Biochemist: The target is a DUF4926 domain-containing protein from Cytophagia, possibly a single domain of it, and the binder is a 68-residue minibinder.

Target sequence: MKFELYTQAALSTSIPKYGLREGDVVTLVEFLEGDENLPNAYICEVFNAVGDTIAVCTVKENQLYALSKNEILHVRTLEAA

Starting binder: GKKSSQEKFYEKNKDLVEKYADEIREDYGLPPDSSSKEVYDKFIEEDPDQNDDKLTAAYMLLYEIRNQ

Modelled complex:
Amino acid sequence: MKFELYTQAALSTSIPKYGLREGDVVTLVEFLEGDENLPNAYICEVFNAVGDTIAVCTVKENQLYALSKNEILHVRTLEAA
Amino acid sequence: GKKSSQEKFYEKNKDLVEKYADEIREDYGLPPDSSSKEVYDKFIEEDPDQNDDKLTAAYMLLYEIRNQ
């Protein structure tokens, strides 16, 4: 288990179904242990800037990276519906 | 004892897991009484990354296999 539950990580890939992109911040809410054929994964909750949930999705552990002290968060506008 | 987060998630989503397991059985010609392991193994064989809903169910089938 690479990450602590109820902490934040960033996507290292896009998730087009939810309009999510590399660098988007997610909250890790459940751990899903894999096997030799499935990597470990997390159920992730994604919030907009005002705290509304905009997606709940399964993200593989290797598609997440830890935020570091050398990174500054910034905003991006979600694509219009 | 105390329930793990994965056990709590499984219990909350058990009906959805059963639904997607039945869809996998139908899609790949497995009997309706095929085991969770047979369903899981077939899903893994056939291309697990094409369906996000079934992918989540696959992790729960794996949990089920481990805790039988």

Where do they meet?

Structural biologist: On target strands carrying E30, L32, I43 and V56 through T58, and on loops that include I15, K17 and E33 through P39. Every structure and binding effect here is computed from a model's assessment of the interface, not measured.

Biochemist: What does the binder mutation F9Y do?

Structural biologist: F9, in helix 1, rests against target E30 and I43. Tyrosine is predicted to boost binding and enters the baseline. It keeps those contacts, while binder N51 gains a backbone hydrogen bond with target T58. A ring with a hydroxyl may suit this partly polar surface.

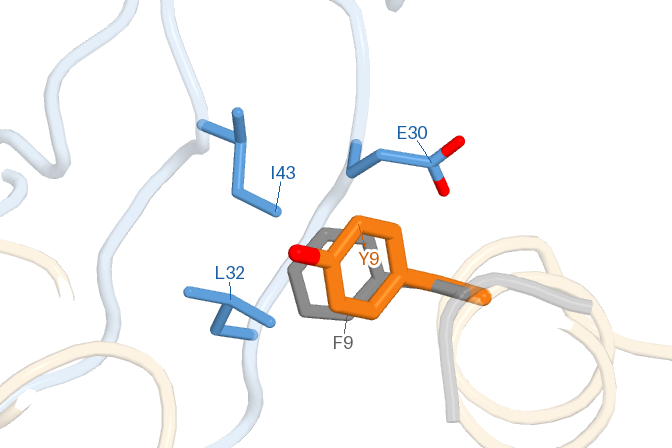
F9Y near target E30, L32 and I43, with the old side chain gray, the new one orange and target residues blue. Only one of the repeated predictions is pictured each time, with dashes for its possible hydrogen bonds; the discussion ignores those that don't recur across predictions.

Biochemist: And Q6W+Y9F?

Structural biologist: In helix 1, Q6 touches target L32 and hydrogen-bonds to the E33 backbone, while Y9 meets target E30 and I43. This mutant ranks far lower. W6 covers target E30, L32 and I43, but binder N51 loses target I15 and T58. Undoing the tyrosine probably contributes.

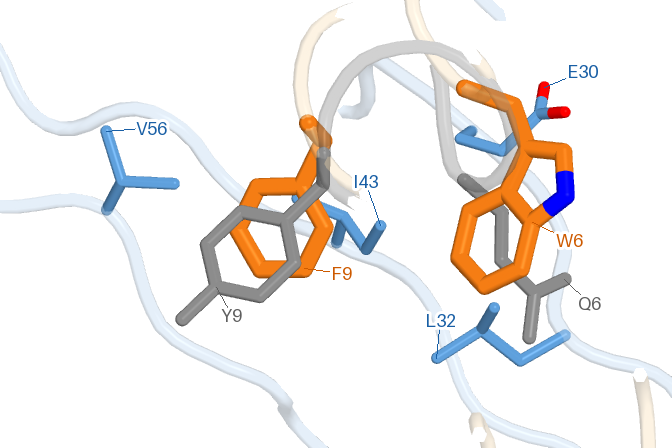
Q6W+Y9F near target E30, L32, I43 and V56, with the old binder overlaid on the new pose.

Biochemist: What about Q6V+E46K+N51D?

Structural biologist: Q6 meets target L32 and E33, E46 in helix 2 has no stable partner, and loop residue N51 contacts target I15, T58 and Q63. Predicted affinity decreases. V6 engages target E30, but D51 holds none of the asparagine's contacts, a plausible cause.

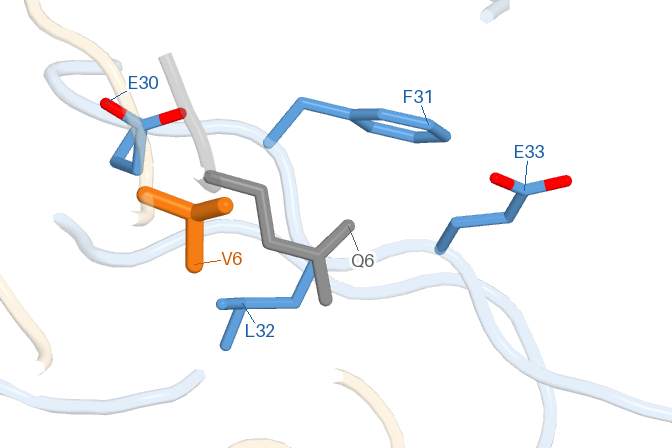
Q6V beside target E30, F31, L32 and E33.

Biochemist: How does I44V+D49E+D52Q fare?

Structural biologist: I44 in helix 2 touches target L38. Loop residue D49 and helix 3's D52 form salt bridges with target K60 and K17, respectively. The mutant ranks lower. V44 meets target N37, E49 keeps its bridge, and Q52 bonds to the target T58 backbone. Binder N51 loses its hold there, which may offset that gain.

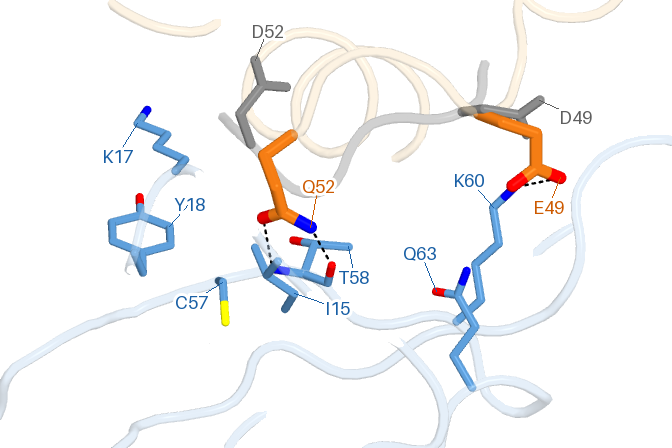
D52Q and D49E with target residues including K17, C57, T58 and K60.

Biochemist: And Q6E+Y9A+E46K?

Structural biologist: Q6 and Y9 together cover target E30, L32, E33 and I43, while E46 lacks a lasting contact. The combination is predicted to diminish binding. A9 no longer reaches target I43, and E6 puts negative charge beside target E33. Either could be responsible.

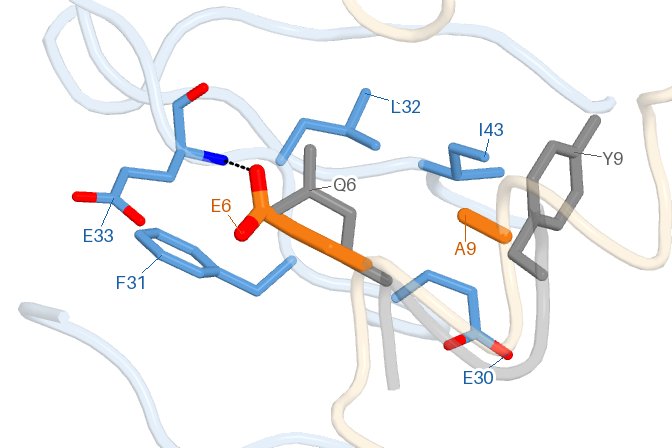
Q6E and Y9A near target E30, L32, E33 and I43.

Biochemist: What happens with Q6V+I44V+D52Q?

Structural biologist: Q6 contacts target L32 and E33, I44 target L38, and D52 target K17. Predicted affinity increases, and all three mutations join Y9 in the baseline. V6 lies against target E30 and L32, and V44 against target N37. Q52 touches target I15 and K17 and bonds to the T58 backbone. Binder Y9 now reaches that backbone too, along with target V56 and C57, perhaps compensating for contacts that binder N51 loses. Each mutation also appears in a lower-ranking mutant, so context seems to matter.

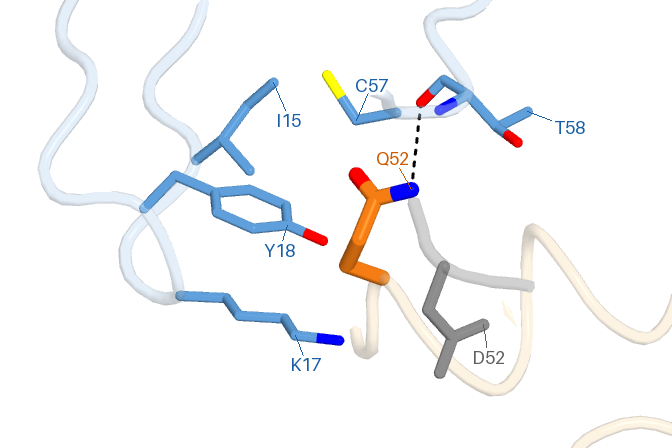
D52Q among target I15, K17, Y18, C57 and T58.

Biochemist: What of D53N+Y59R?

Structural biologist: Both sit in helix 3. D53 pairs with target K17, while Y59 nestles among target L32, L38, P39, A41 and T58 and bonds to the P39 backbone. The mutant ranks far lower, and the binder cannot be placed reliably. Swapping a ring for a charge in that largely nonpolar patch is a likely cost, though removing the acid may matter too.

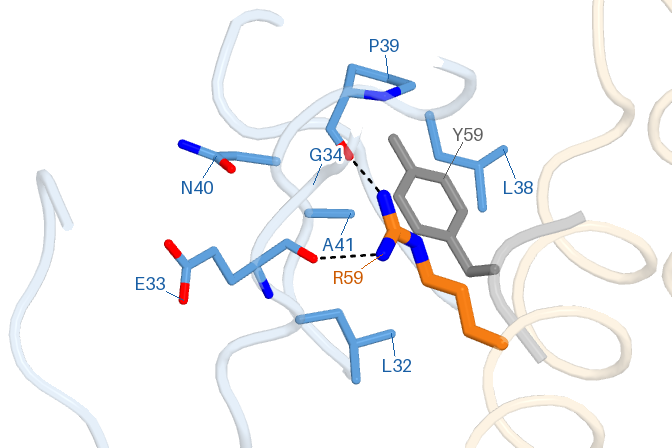
Y59R with target residues including L32, L38, P39 and A41.

Biochemist: And K2S+D47E?

Structural biologist: Neither loop residue contacts the target consistently. The pair is predicted to boost binding and is carried into the baseline. S2 only grazes target E30 and E47 finds no regular partner, so the contacts don't explain the gain.

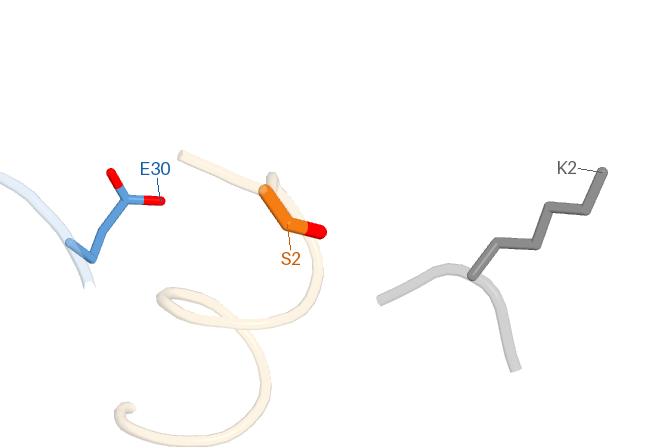
K2S near target E30, with the old binder overlaid on the new pose.

Biochemist: How about Y40H+Q52T+Y59V?

Structural biologist: Y40 in helix 2 hydrogen-bonds to target D35 and leans on target L38. Q52 meets target I15, K17 and T58, and Y59 fills the patch around target P39. Predicted affinity decreases sharply, leaving no dependable binding arrangement. Losing both tyrosines probably strips packing from the target loop, but no mutation is isolated.

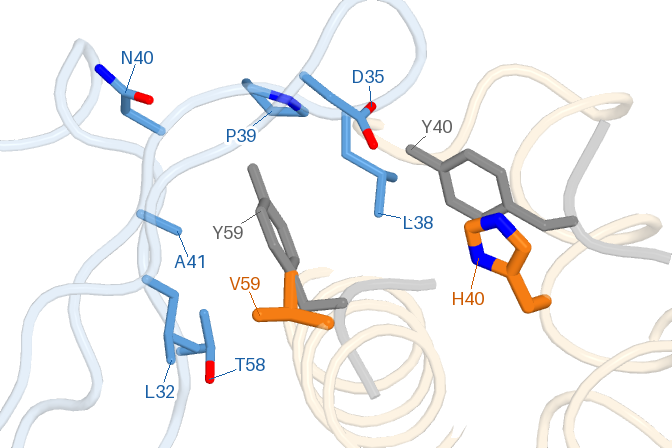
Y59V and Y40H with target residues including L32, D35, L38 and P39.

Biochemist: What does Y9P+V44A+Q52H do?

Structural biologist: Y9 lies on target I43, V56 and C57, V44 on target N37 and L38, and Q52 on target I15 and K17. Both Y9 and Q52 bond to target T58. This mutant ranks far lower, and the binder shifts. H52 retains the backbone bond, A44 just brushes target N37, and P9 meets target E30 and I43. Proline lacks tyrosine's hydroxyl and may also distort helix 1.

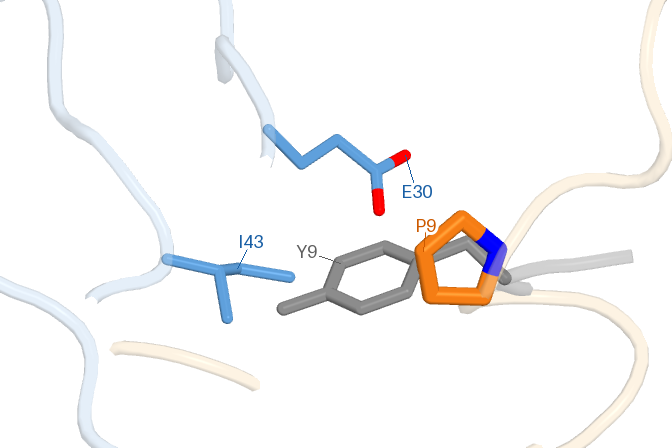
Y9P near target E30 and I43, with the old binder overlaid on the new pose.

Biochemist: And E18K?

Structural biologist: E18 is in helix 1, away from the target. Lysine is predicted to diminish binding. It makes no contact either, yet binder Y9 loses target V56, C57 and the T58 backbone. The charge reversal may act indirectly, though the contacts don't show how.

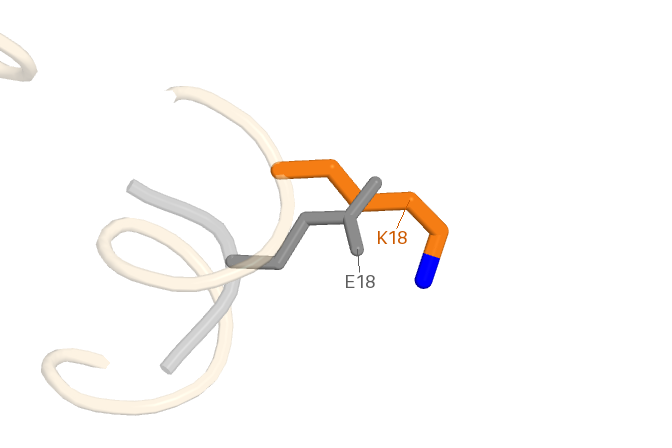
E18K, with no target residue close enough to draw.

Biochemist: What about Y40R+M60I+L62V?

Structural biologist: Y40 contacts target D35 and L38. In helix 3, M60 touches target L32, and L62 target G34 and D35. Predicted affinity decreases greatly, and the binder docks differently. R40 meets target L32, L38, P39 and A41, while I60 and V62 disengage. Shorter, beta-branched side chains may reach less well and suit the helix less, but their effect can't be separated from the arginine's.

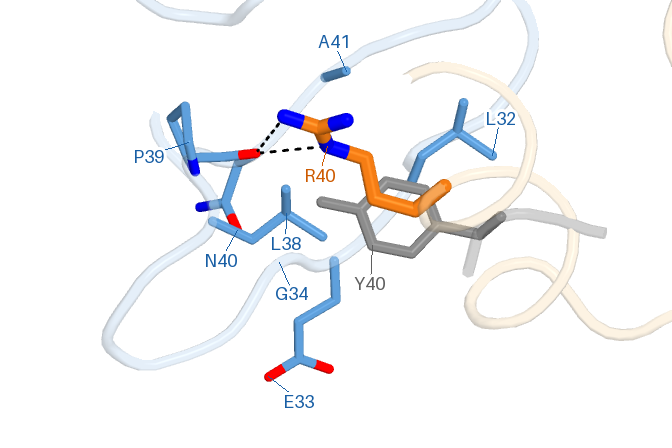
Y40R near target L32, L38, P39 and A41, with the old binder overlaid on the new pose.

Biochemist: And P32A?

Structural biologist: Binder P32 is a loop residue off the interface. The ranking is essentially unchanged, so the baseline keeps proline. Alanine also stays clear of the target, which probably explains the tolerance.

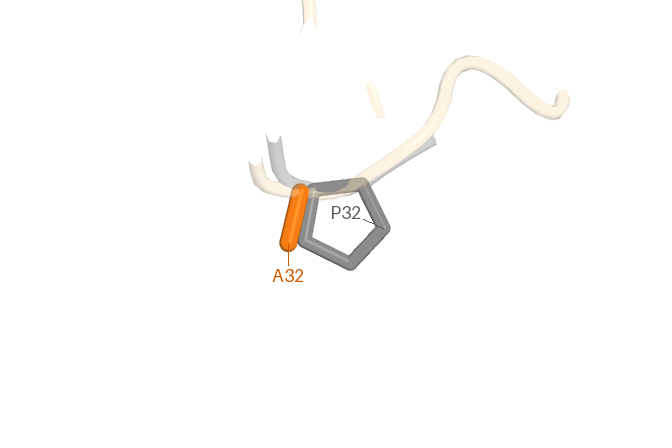
P32A, with no target residue near enough to show.

Biochemist: How does Q50M fare?

Structural biologist: Q50, also in a loop, has no persistent target contact. Predicted affinity stays about level, and the baseline stands. Methionine apparently finds nothing to grip either.

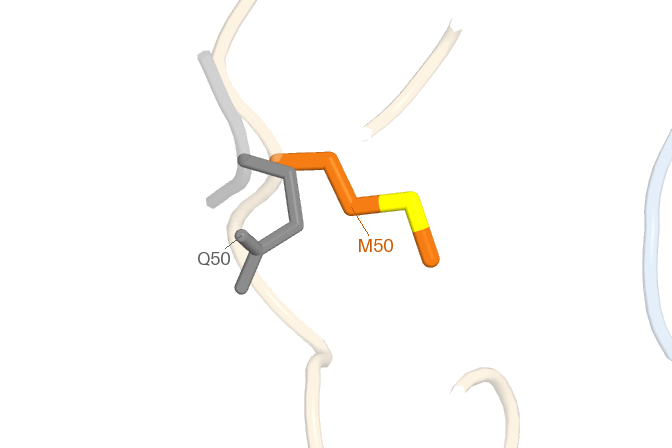
Q50M, with no target residue within drawing range.

Biochemist: What happens with V6I+M60F?

Structural biologist: V6 rests on target E30, and M60 on target L32. The pair is predicted to diminish binding substantially. I6 stays on target E30, but F60 gives up target L32 and only skims I43. Binder Y9 trades target V56, C57 and the T58 backbone for V29 and E30, suggesting that added bulk disturbs the fit.

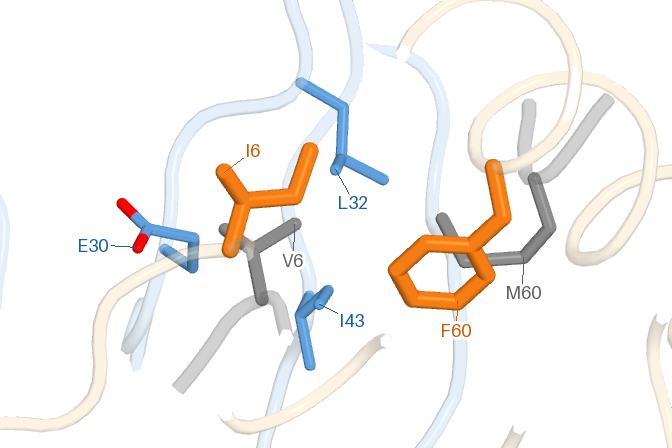
V6I+M60F near target E30, L32 and I43.

Biochemist: And S5D+A58D?

Structural biologist: S5 in helix 1 lightly contacts target Y6, V29, E30 and I43, while A58 in helix 3 sits against target L38. The mutant ranks far lower. D5 hydrogen-bonds to target Y6 but lies near the like charge of target E30, and D58 presses a carboxylate against target L38. Repulsion and the cost of burying charge could both contribute.

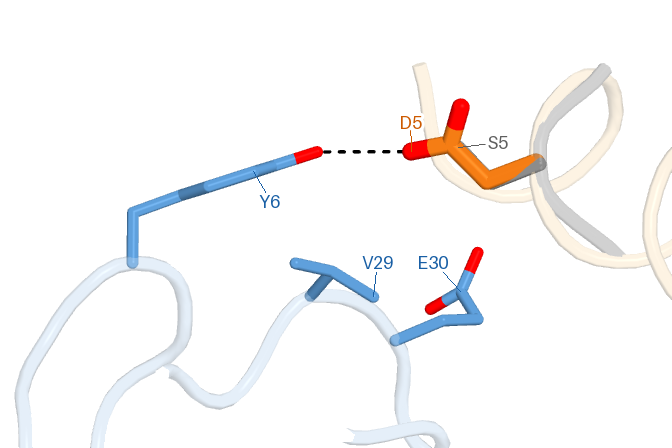
S5D beside target Y6, V29 and E30.

Biochemist: Which design ranks highest overall?

Structural biologist: The one carrying K2S+Q6V+F9Y+I44V+D47E+D52Q. It ranks far higher than the start, and its interface is predicted with confidence.

Final binder: GSKSSVEKYYEKNKDLVEKYADEIREDYGLPPDSSSKEVYDKFVEEEPDQNQDKLTAAYMLLYEIRNQ

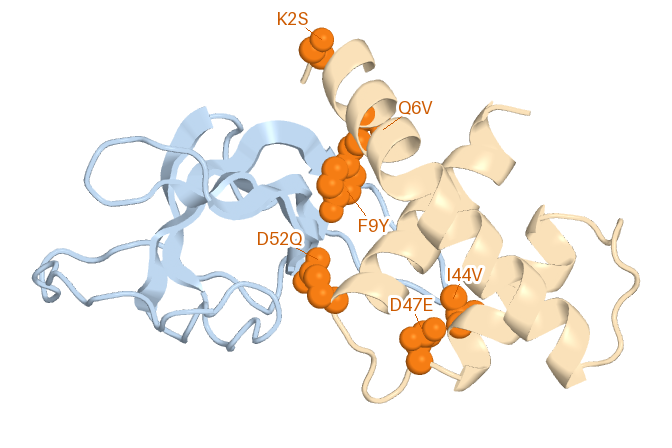
The final complex, with the target pale blue, the binder pale orange and side chains that differ from the start as orange spheres.

Biochemist: So what does this target want from a binder?

Structural biologist: The predictions favor tyrosines that both pack and hydrogen-bond: binder Y9 along target V56 to T58, Y59 in the patch around target L38 and P39, and Y40 at target D35. Only Y9 has support from a single mutation. They also favor V6, V44 and Q52 as a set, pairing compact nonpolar side chains with an amide that reaches the target T58 backbone. The best design keeps an acid at 53 for target K17, and nonpolar A58, M60 and L62 along the target stretch from L32 to L38.

Mostly on evidence from combined mutations, the predictions disfavor acids facing target E30, E33 or L38, extra bulk at binder positions 6 and 60, and replacing those tyrosines. Even positions without target contacts deserve care, since E18K alone decreases predicted affinity.